Engineer: The target is a bacterial two-component system response regulator, and the binder is a nanobody directed at a patch of helices and neighbouring loops.

The target sequence is: MNPKIMIVDDDQKLCDLYRAVFTAQGYKVCVAQNGEEALTKVTEEKPDLVLLDIMMPNIHGLHILDIMKATPEVSNTKIIMLTALSDEQTKEKAMAYGATDFIVKSETTMGEVLERVQKALTRG

The starting nanobody is: QVQLQESGGGLVQAGGSLRLSCKASGITLSKIINTWYRQAPGKERELVALILNERMKYTVDSVKGRFTISRDNVQNTVYLEMNNLKPEDTAVYYCNARDARRGLSYWGQGTQVTVSS

Backbone model:
């Protein structure tokens, strides 16, 4: 059975890129372009892992992380932050809230993102 | 036509309580995200609380333990119970409903909460 990845990012072009890449690797993929959509979809789609951006309109990705970890039906879902933000304070907060990993988009190749997703799913 | 109507604001002494209501018409709240925001004079609008359902509710750290969000799906109304109010809670409180599938966001006109010391 192929793992399902949810991609949460308001950048449509980036979502399209990740969908294409992860689908080619055999993953099932769903996309949410804002925090509200993500919260609705995570209970419906039950993804094995969420790639979650922080900087989104209305509901910040750290709030989404906090909400998901506080919601029993989805608290065990693995969440990797995938974001342009690189400051150590933001990373520390994300990890304290229960993120599985924290990836800075500009410092990480697509191959490295795939590797970290695979590692998170197999440590399971 | 979608309308959100906030009510329940007013003047209250520090330590007091208020219950805000947001009644919706033209949209059914039970399957969408509903949020409370607040805006103090000269400041940006900030998130206070949100609800999707009874198992997915959230309040920001500054009001955690003091404010509780809830929803009555029969009355199509979202509530914000505010306890142990502080002067820094003084703001206009806005109700928001977001139809994520249509990409549309609806705002109420706001209700003033003023907490005196």
């Amino acid at each position: 059975m192929n793992p399902k990845i949810m991609i949460v990012d308001d950048d449509q072009k980036l979502c399209d890129l990740y969908r294409a890449v992860f689908t080619a690797q055999g993953y099932k993929v769903c996309v949410a372009q804002n925090g509200e959509e993500a919260l609705t979809k995570v209970t419906e789609e039950k993804p094995d892992l969420v790639l979650l951006d922080i900087m989104m309109p209305n509901i910040h990705g750290l709030h989404i992380l906090d909400i998901m970890k506080a919601t029993p039906e989805v608290s065990n879902t693995k969440i990797i932050m995938l974001t342009a933000l690189s400051d150590e304070q933001t990373k520390e907060k994300a990890m304290a809230y229960g993120a599985t990993d924290f990836i800075v988009k500009s410092e990480t190749t697509m191959g490295e993102v795939l590797e970290r997703v695979q590692k998170a799913l197999t440590r399971g | 036509q979608v309308q959100l109507q906030e009510s329940g604001g007013g003047l209250v002494q520090a330590g007091g309580s208020l219950r805000l209501s947001c009644k919706a018409s033209g949209i059914t709240l039970s399957k969408i995200i509903n949020t409370w925001y607040r805006q103090a004079p000269g400041k940006e609008r900030e998130l206070v609380a949100l609800i999707l359902n009874e198992r997915m509710k959230y309040t920001v750290d500054s009001v955690k333990g003091r404010f509780t969000i809830s929803r009555d799906n029969v009355q199509n109304t979202v509530y914000l119970e505010m306890n142990n109010l502080k002067p820094e809670d003084t703001a206009v409180y806005y109700c928001n409903a977001r139809d994520a599938r249509r990409g549309l966001s609806y705002w109420g006109q706001g209700t003033q909460v003023t907490v005196s010391s």

How do they meet?

Analyst: Every structure and outcome here is a computed prediction, not a laboratory measurement. Numbering runs sequentially along each chain, without an antibody scheme. The target offers hydrophobic Leu39 and Ile67, along with His63 and the acidic Glu36, Glu37, Asp66 and Glu73. The binder's CDR2 loop covers the hydrophobic pair and reaches His63, Asp66 and Glu73, while CDR3 lies against Glu36 and Glu37. This nanobody is our first working design.

Engineer: Could changing the binder's tyrosine 58 to lysine boost affinity?

Analyst: No, it is predicted to reduce binding. In CDR2, Tyr58 hydrogen-bonds to target His63 and rests against His63, Asp66 and Ile67. With lysine, the binder has no reliable placement. A positive charge near Asp66 apparently cannot substitute for the ring.

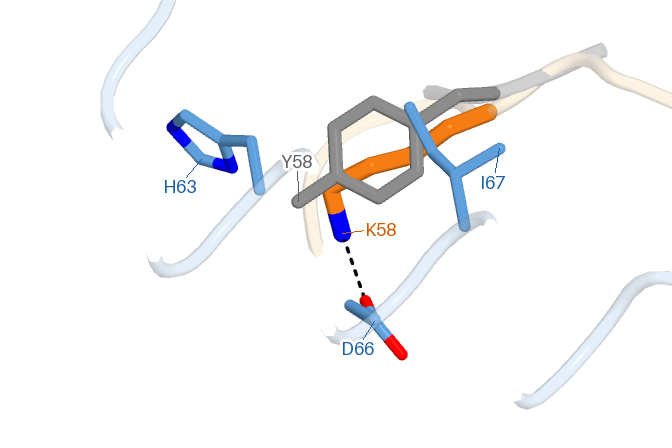
Tyrosine 58 to lysine, with the old side chain gray, the new one orange, and target His63, Asp66 and Ile67 blue. Each close-up shows one of several predicted models, with close polar atoms joined by dashes; a bond that most other predictions lack is treated as absent in the text.

Engineer: Does combining leucine 52 to proline, tyrosine 58 to asparagine and arginine 98 to phenylalanine weaken binding?

Analyst: Yes, in the prediction it does. Beforehand, CDR2's Leu52 grazes target Leu39 and Thr40, and CDR3's Arg98 lies against Glu36. The variant's pose is too uncertain to read. Losing the Tyr58 ring is a plausible cause, but the replacements cannot be separated.

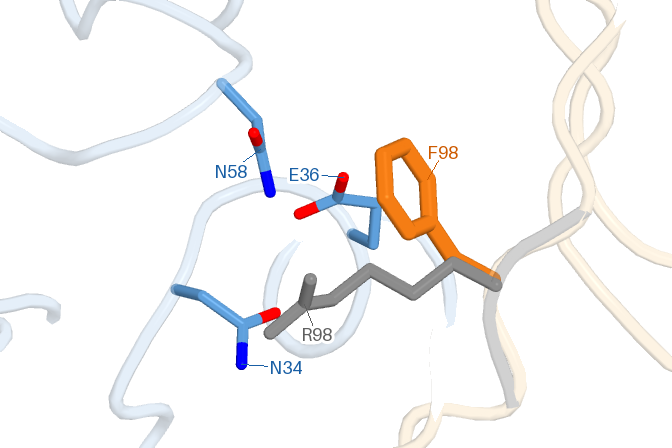
Arginine 98 to phenylalanine, overlaid on the earlier pose beside target Asn34, Glu36 and Asn58.

Engineer: Does the variant with arginine 98 to histidine gain or lose affinity?

Analyst: It gains a great deal of predicted affinity and becomes the working design. His98 contacts target Glu36, as arginine does. Binder Leu50 shifts from target Ile67 to Leu39, and binder Ala100 from Glu37 to Thr40. A compact ring may fit here better than a long charged chain, though the contacts hardly explain so large a gain.

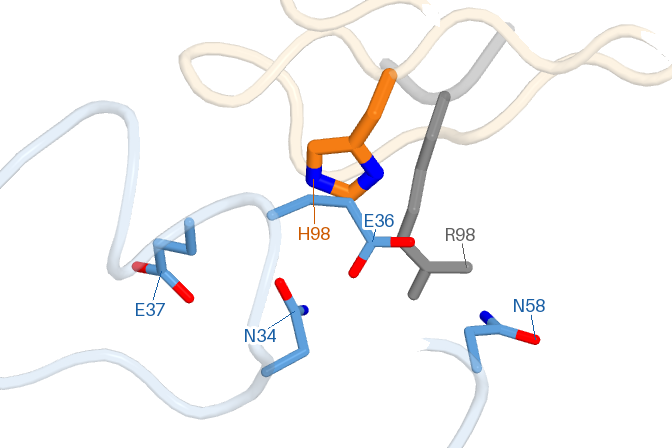
Arginine 98 to histidine, near target Asn34, Glu36, Glu37 and Asn58.

Engineer: How would you characterise the impact of leucine 52 to tyrosine on the bound state?

Analyst: Its modelled stability is about the same, so leucine stays. Leu52 only brushes target Leu39, Thr40 and Thr43, whereas tyrosine settles against Thr40. There seems to be room for a ring, but little reward.

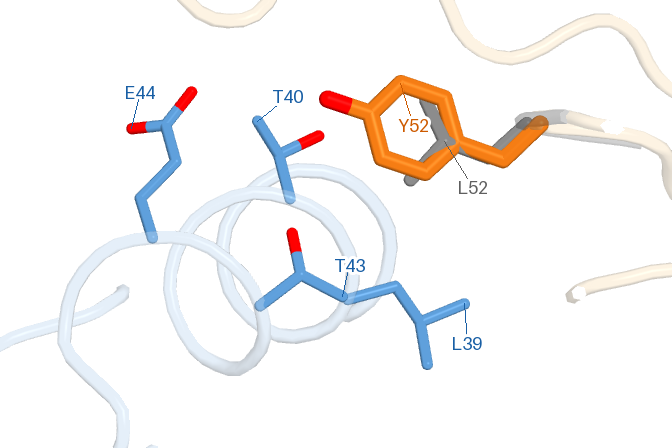
Leucine 52 to tyrosine, near target Leu39, Thr40, Thr43 and Glu44.

Engineer: Would one anticipate weaker binding from leucine 52 to isoleucine, arginine 55 to phenylalanine and methionine 56 to threonine together?

Analyst: Yes, much weaker binding is expected, with no dependable pose. In the working design's CDR2, Arg55 forms a salt bridge with target Glu73, and Met56 lies across Leu39, Ile67 and Thr71. Phenylalanine lacks the charge and threonine lacks the reach, so either might contribute, as might the altered branching at binder position 52.

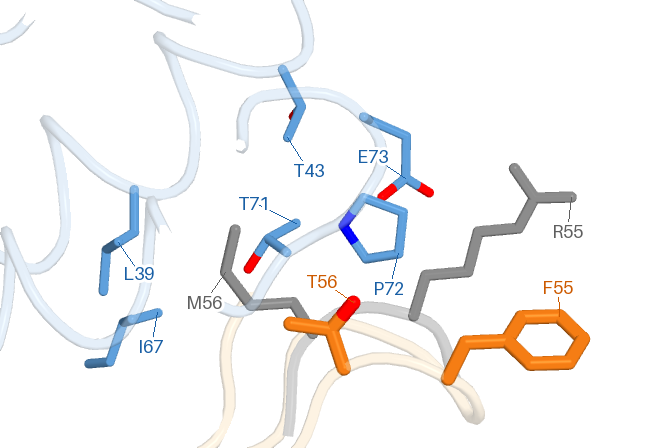
Methionine 56 to threonine and arginine 55 to phenylalanine, near target Leu39, Ile67, Thr71 and Glu73.

Engineer: Could isoleucine 33 to alanine, leucine 50 to tyrosine and arginine 55 to serine boost affinity?

Analyst: No, predicted binding falls sharply. Beforehand, CDR1's Ile33 skims target Glu36, Leu39 and Thr40, while CDR2's Leu50 sits on Leu39. The variant cannot be placed with confidence. Serine gives up the salt bridge to target Glu73, and tyrosine may crowd the hydrophobic patch, but neither effect is isolated.

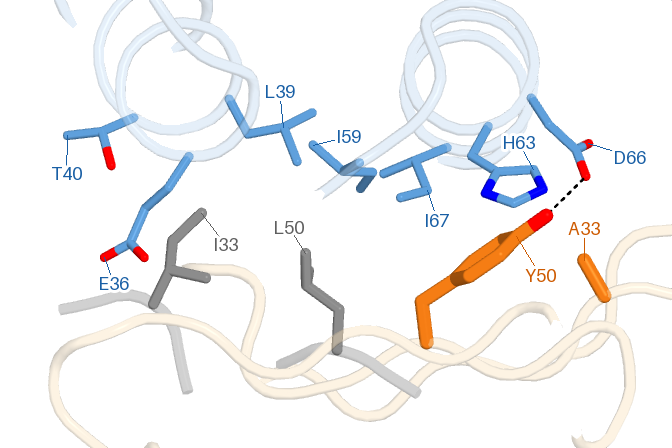
Leucine 50 to tyrosine and isoleucine 33 to alanine, near target Glu36, Leu39, His63 and Ile67.

Engineer: Does arginine 101 to threonine weaken binding?

Analyst: No, predicted binding looks essentially unaffected. Neither residue holds a steady contact from this CDR3 position, although in the starting nanobody Arg101 pairs with target Glu44. The working design keeps arginine.

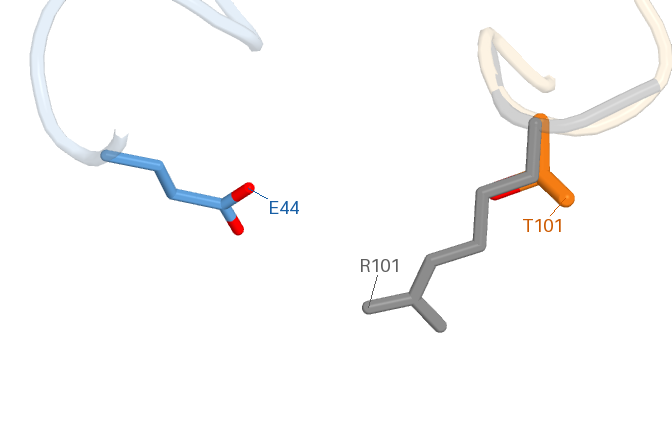
Arginine 101 to threonine, with target Glu44.

Engineer: Explain whether a variant with isoleucine 33 to leucine, tyrosine 58 to phenylalanine and histidine 98 to tyrosine gains or loses affinity.

Analyst: It gains predicted affinity, and all three replacements enter the working design. Leu33 makes firmer contact with target Glu36 and Leu39, and Tyr98 reaches Glu37 as well as Glu36. Phe58 stays against Asp66 and Ile67 but loses tyrosine's hydrogen bonds to His63 and Asp66. Elsewhere, binder Arg45 gains a hydrogen bond to target Asn58, and binder Leu50 returns from Leu39 to Ile67. The added contacts may outweigh the lost ones, though no single replacement can take the credit.

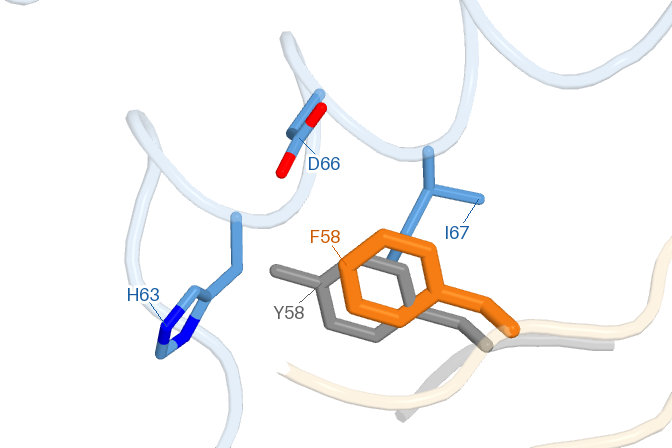
Tyrosine 58 to phenylalanine, near target His63, Asp66 and Ile67.

Engineer: What does tyrosine 98 to lysine do to the bound state?

Analyst: It is predicted to be strongly destabilised. Lys98 still touches target Glu36 but loses Glu37. Binder Ala100 picks up Glu37 and binder Arg101 forms a salt bridge with Glu44, without making up the difference. Together with the arginine result, this suggests that a ring suits the position better than a flexible cation, despite the acidic neighbours.

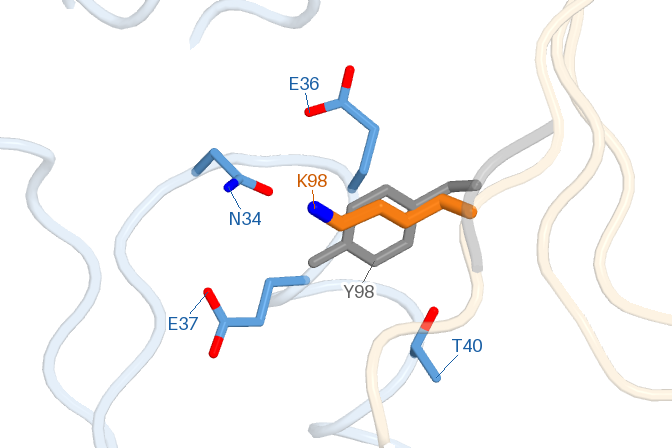
Tyrosine 98 to lysine, near target Asn34, Glu36, Glu37 and Thr40.

Engineer: Would one expect the variant with leucine 52 to valine to bind less well?

Analyst: Yes, weaker binding is expected. Of leucine's light contacts with target Leu39, Thr40 and Thr43, valine retains only Leu39. Binder Leu50 gains contact with Leu39, but binder Leu33 loses it, and Arg55 sits less closely against target Glu73. A shorter chain branching near the backbone may unsettle its neighbours.

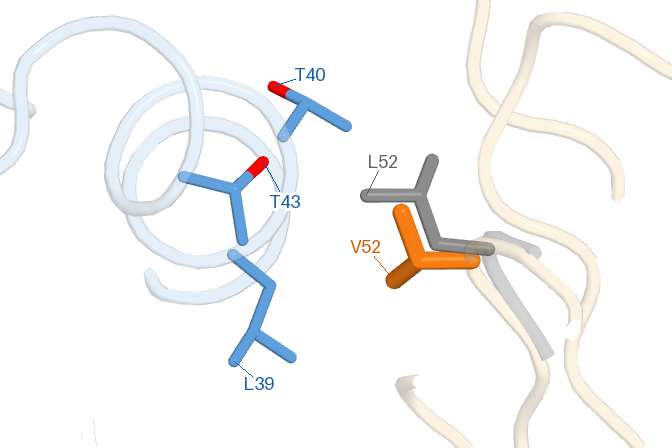
Leucine 52 to valine, near target Leu39, Thr40 and Thr43.

Engineer: Could leucine 33 to arginine, arginine 55 to methionine and serine 105 to asparagine improve binding?

Analyst: No, computed binding is far poorer, and no trustworthy pose emerges. Arginine puts a charge where Leu33 meets target Glu36 and hydrophobic Leu39, and methionine cannot form the salt bridge to Glu73. Either seems a likelier cause than the change at CDR3's Ser105, which scarcely reaches Glu36.

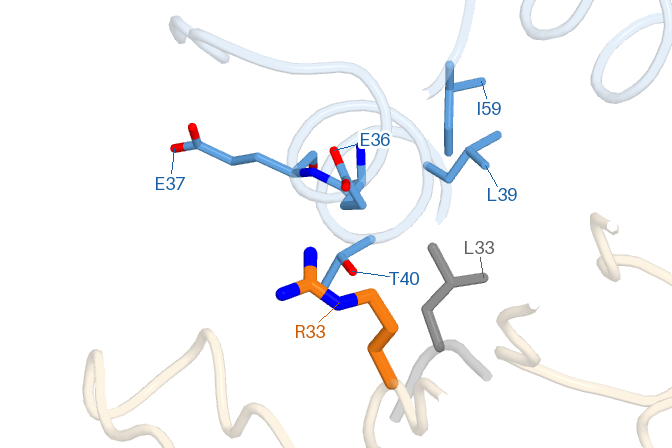
Leucine 33 to arginine, near target Glu36, Glu37, Leu39 and Thr40.

Engineer: Does combining arginine 55 to asparagine, methionine 56 to valine and tyrosine 98 to phenylalanine weaken binding?

Analyst: Yes, the predicted loss is large, and the binder's position becomes uncertain. Phenylalanine keeps a ring for target Glu36 and Glu37, so suspicion falls on removing the charge facing Glu73 and shortening the chain spanning Leu39, Ile67 and Thr71. Their separate costs are unknown.

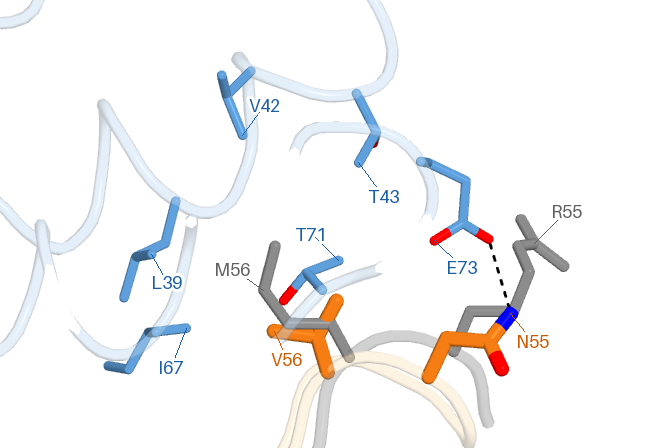
Methionine 56 to valine and arginine 55 to asparagine, near target Leu39, Ile67, Thr71 and Glu73.

Engineer: Does phenylalanine 58 to tyrosine gain or lose affinity?

Analyst: It gains predicted affinity and is carried into the working design. The ring stays on target Asp66 and Ile67, now also meets His63, and the hydrogen bonds to His63 and Asp66 return, although binder Leu33 slips off Leu39. Only a hydroxyl is added, so its polar contacts probably explain the gain. The earlier combination may have succeeded despite its phenylalanine.

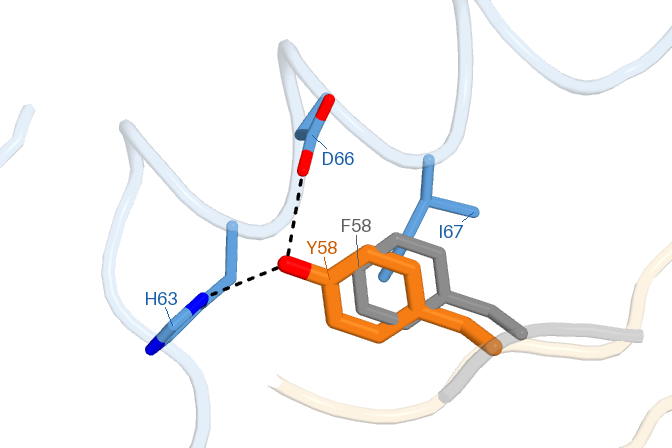
Phenylalanine 58 to tyrosine, near target His63, Asp66 and Ile67.

Engineer: How do leucine 33 to serine, tyrosine 58 to serine and alanine 100 to asparagine affect the bound state?

Analyst: The modelled complex is greatly destabilised, with no clear arrangement. In the working design, Leu33 rests on target Glu36, Ala100 on Thr40, and Tyr58 on His63, Asp66 and Ile67. Small polar side chains at all three positions probably sacrifice too much packing.

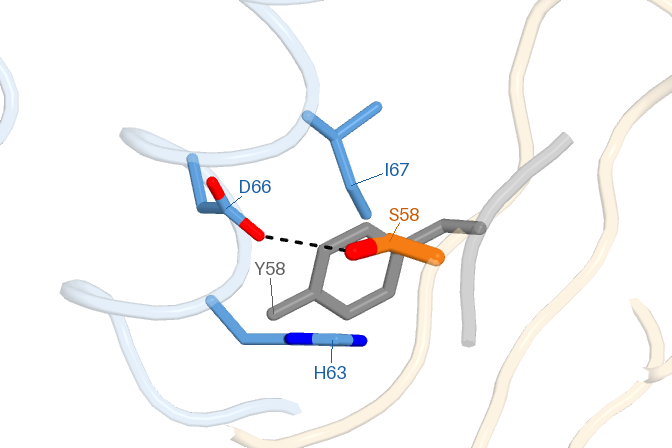
Tyrosine 58 to serine, near target His63, Asp66 and Ile67.

Engineer: Would one anticipate poorer binding with leucine 33 to valine, leucine 52 to phenylalanine and arginine 55 to glutamine?

Analyst: Yes, weaker binding is predicted. Val33 keeps target Glu36 and Phe52 leans on Thr40, but Gln55 loses the Glu73 salt bridge and merely grazes Thr71 and Pro72. Binder Leu50 gains Leu39 and Tyr98 hydrogen-bonds to target Asn34, while Ala100 leaves Thr40. The missing salt bridge is a plausible cause, though it is not tested alone.

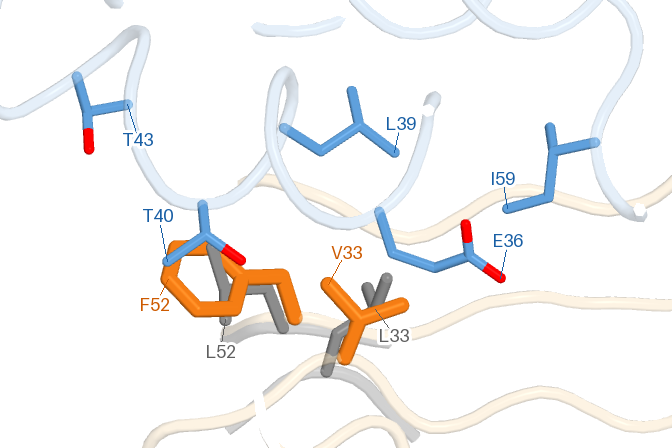
Leucine 33 to valine and leucine 52 to phenylalanine, near target Glu36, Leu39, Thr40 and Thr43.

Engineer: Could leucine 50 to glycine boost affinity?

Analyst: No, it is expected to reduce binding. Leu50 covers target Ile67, whereas glycine makes no lasting contact. Binder Leu33 regains Leu39, but Tyr58 loses its packing against target His63. Removing the side chain probably leaves a gap over the hydrophobic patch.

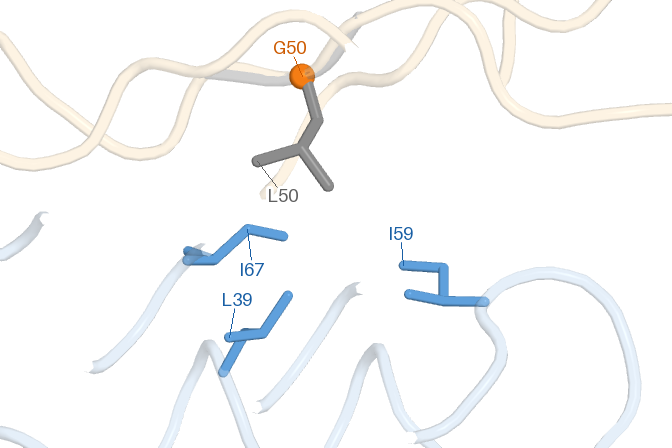
Leucine 50 to glycine, near target Leu39, Ile59 and Ile67.

Engineer: Does tyrosine 58 to serine, on its own, weaken binding?

Analyst: Yes, predicted binding drops steeply. Serine still touches target Ile67 but loses both packing and hydrogen bonds with His63 and Asp66. A hydroxyl seems useful here only with a ring to carry it out to those partners.

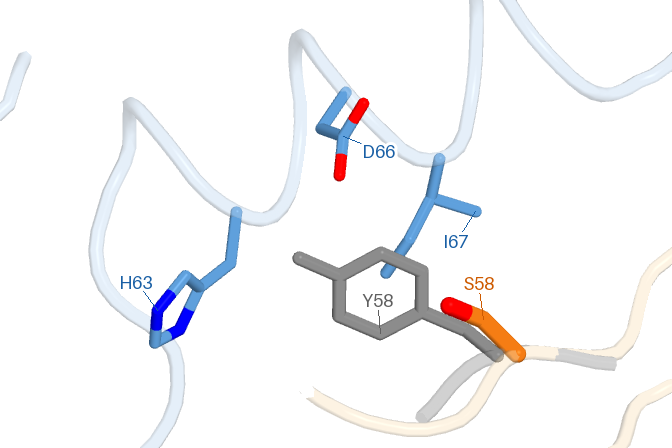
Tyrosine 58 to serine, beside target His63, Asp66 and Ile67.

Engineer: Which design is best overall?

Analyst: The one with isoleucine 33 to leucine and arginine 98 to tyrosine relative to the start, with Tyr58 restored. It is predicted to bind far better than the starting nanobody, and its interface is modelled with confidence.

Its sequence is: QVQLQESGGGLVQAGGSLRLSCKASGITLSKILNTWYRQAPGKERELVALILNERMKYTVDSVKGRFTISRDNVQNTVYLEMNNLKPEDTAVYYCNAYDARRGLSYWGQGTQVTVSS

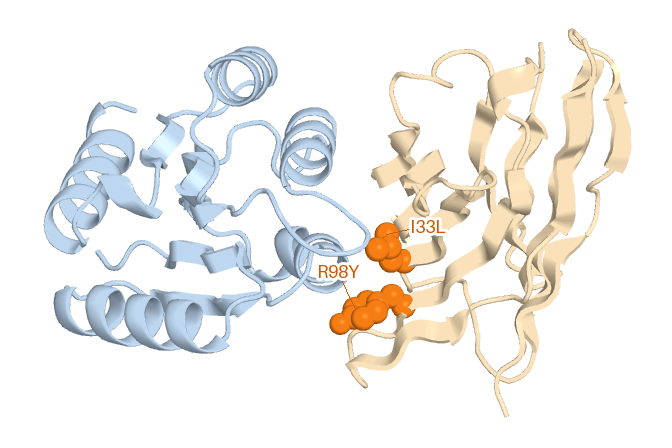
The whole final complex, with the target pale blue, the binder pale orange, and the changed side chains, Leu33 and Tyr98, as orange spheres.

Engineer: What does this target want from a binder?

Analyst: The predictions most clearly favour tyrosine at binder position 58, packing on target Ile67 and hydrogen-bonding to His63 and Asp66, and a ring such as histidine or tyrosine at 98 against Glu36. They also favour leucine at 50 over the hydrophobic patch. Keeping Met56 on that patch, Arg55 opposite target Glu73 and an aliphatic residue at 33 looks sensible, though that evidence comes only from combined replacements.

On the binder, the predictions argue against lysine or serine at 58, long positive side chains at 98, glycine at 50 and valine at 52, while tyrosine at 52 or threonine at 101 changes little. Acidic as the site is, they favour fitted rings and hydrophobic packing over added positive charge.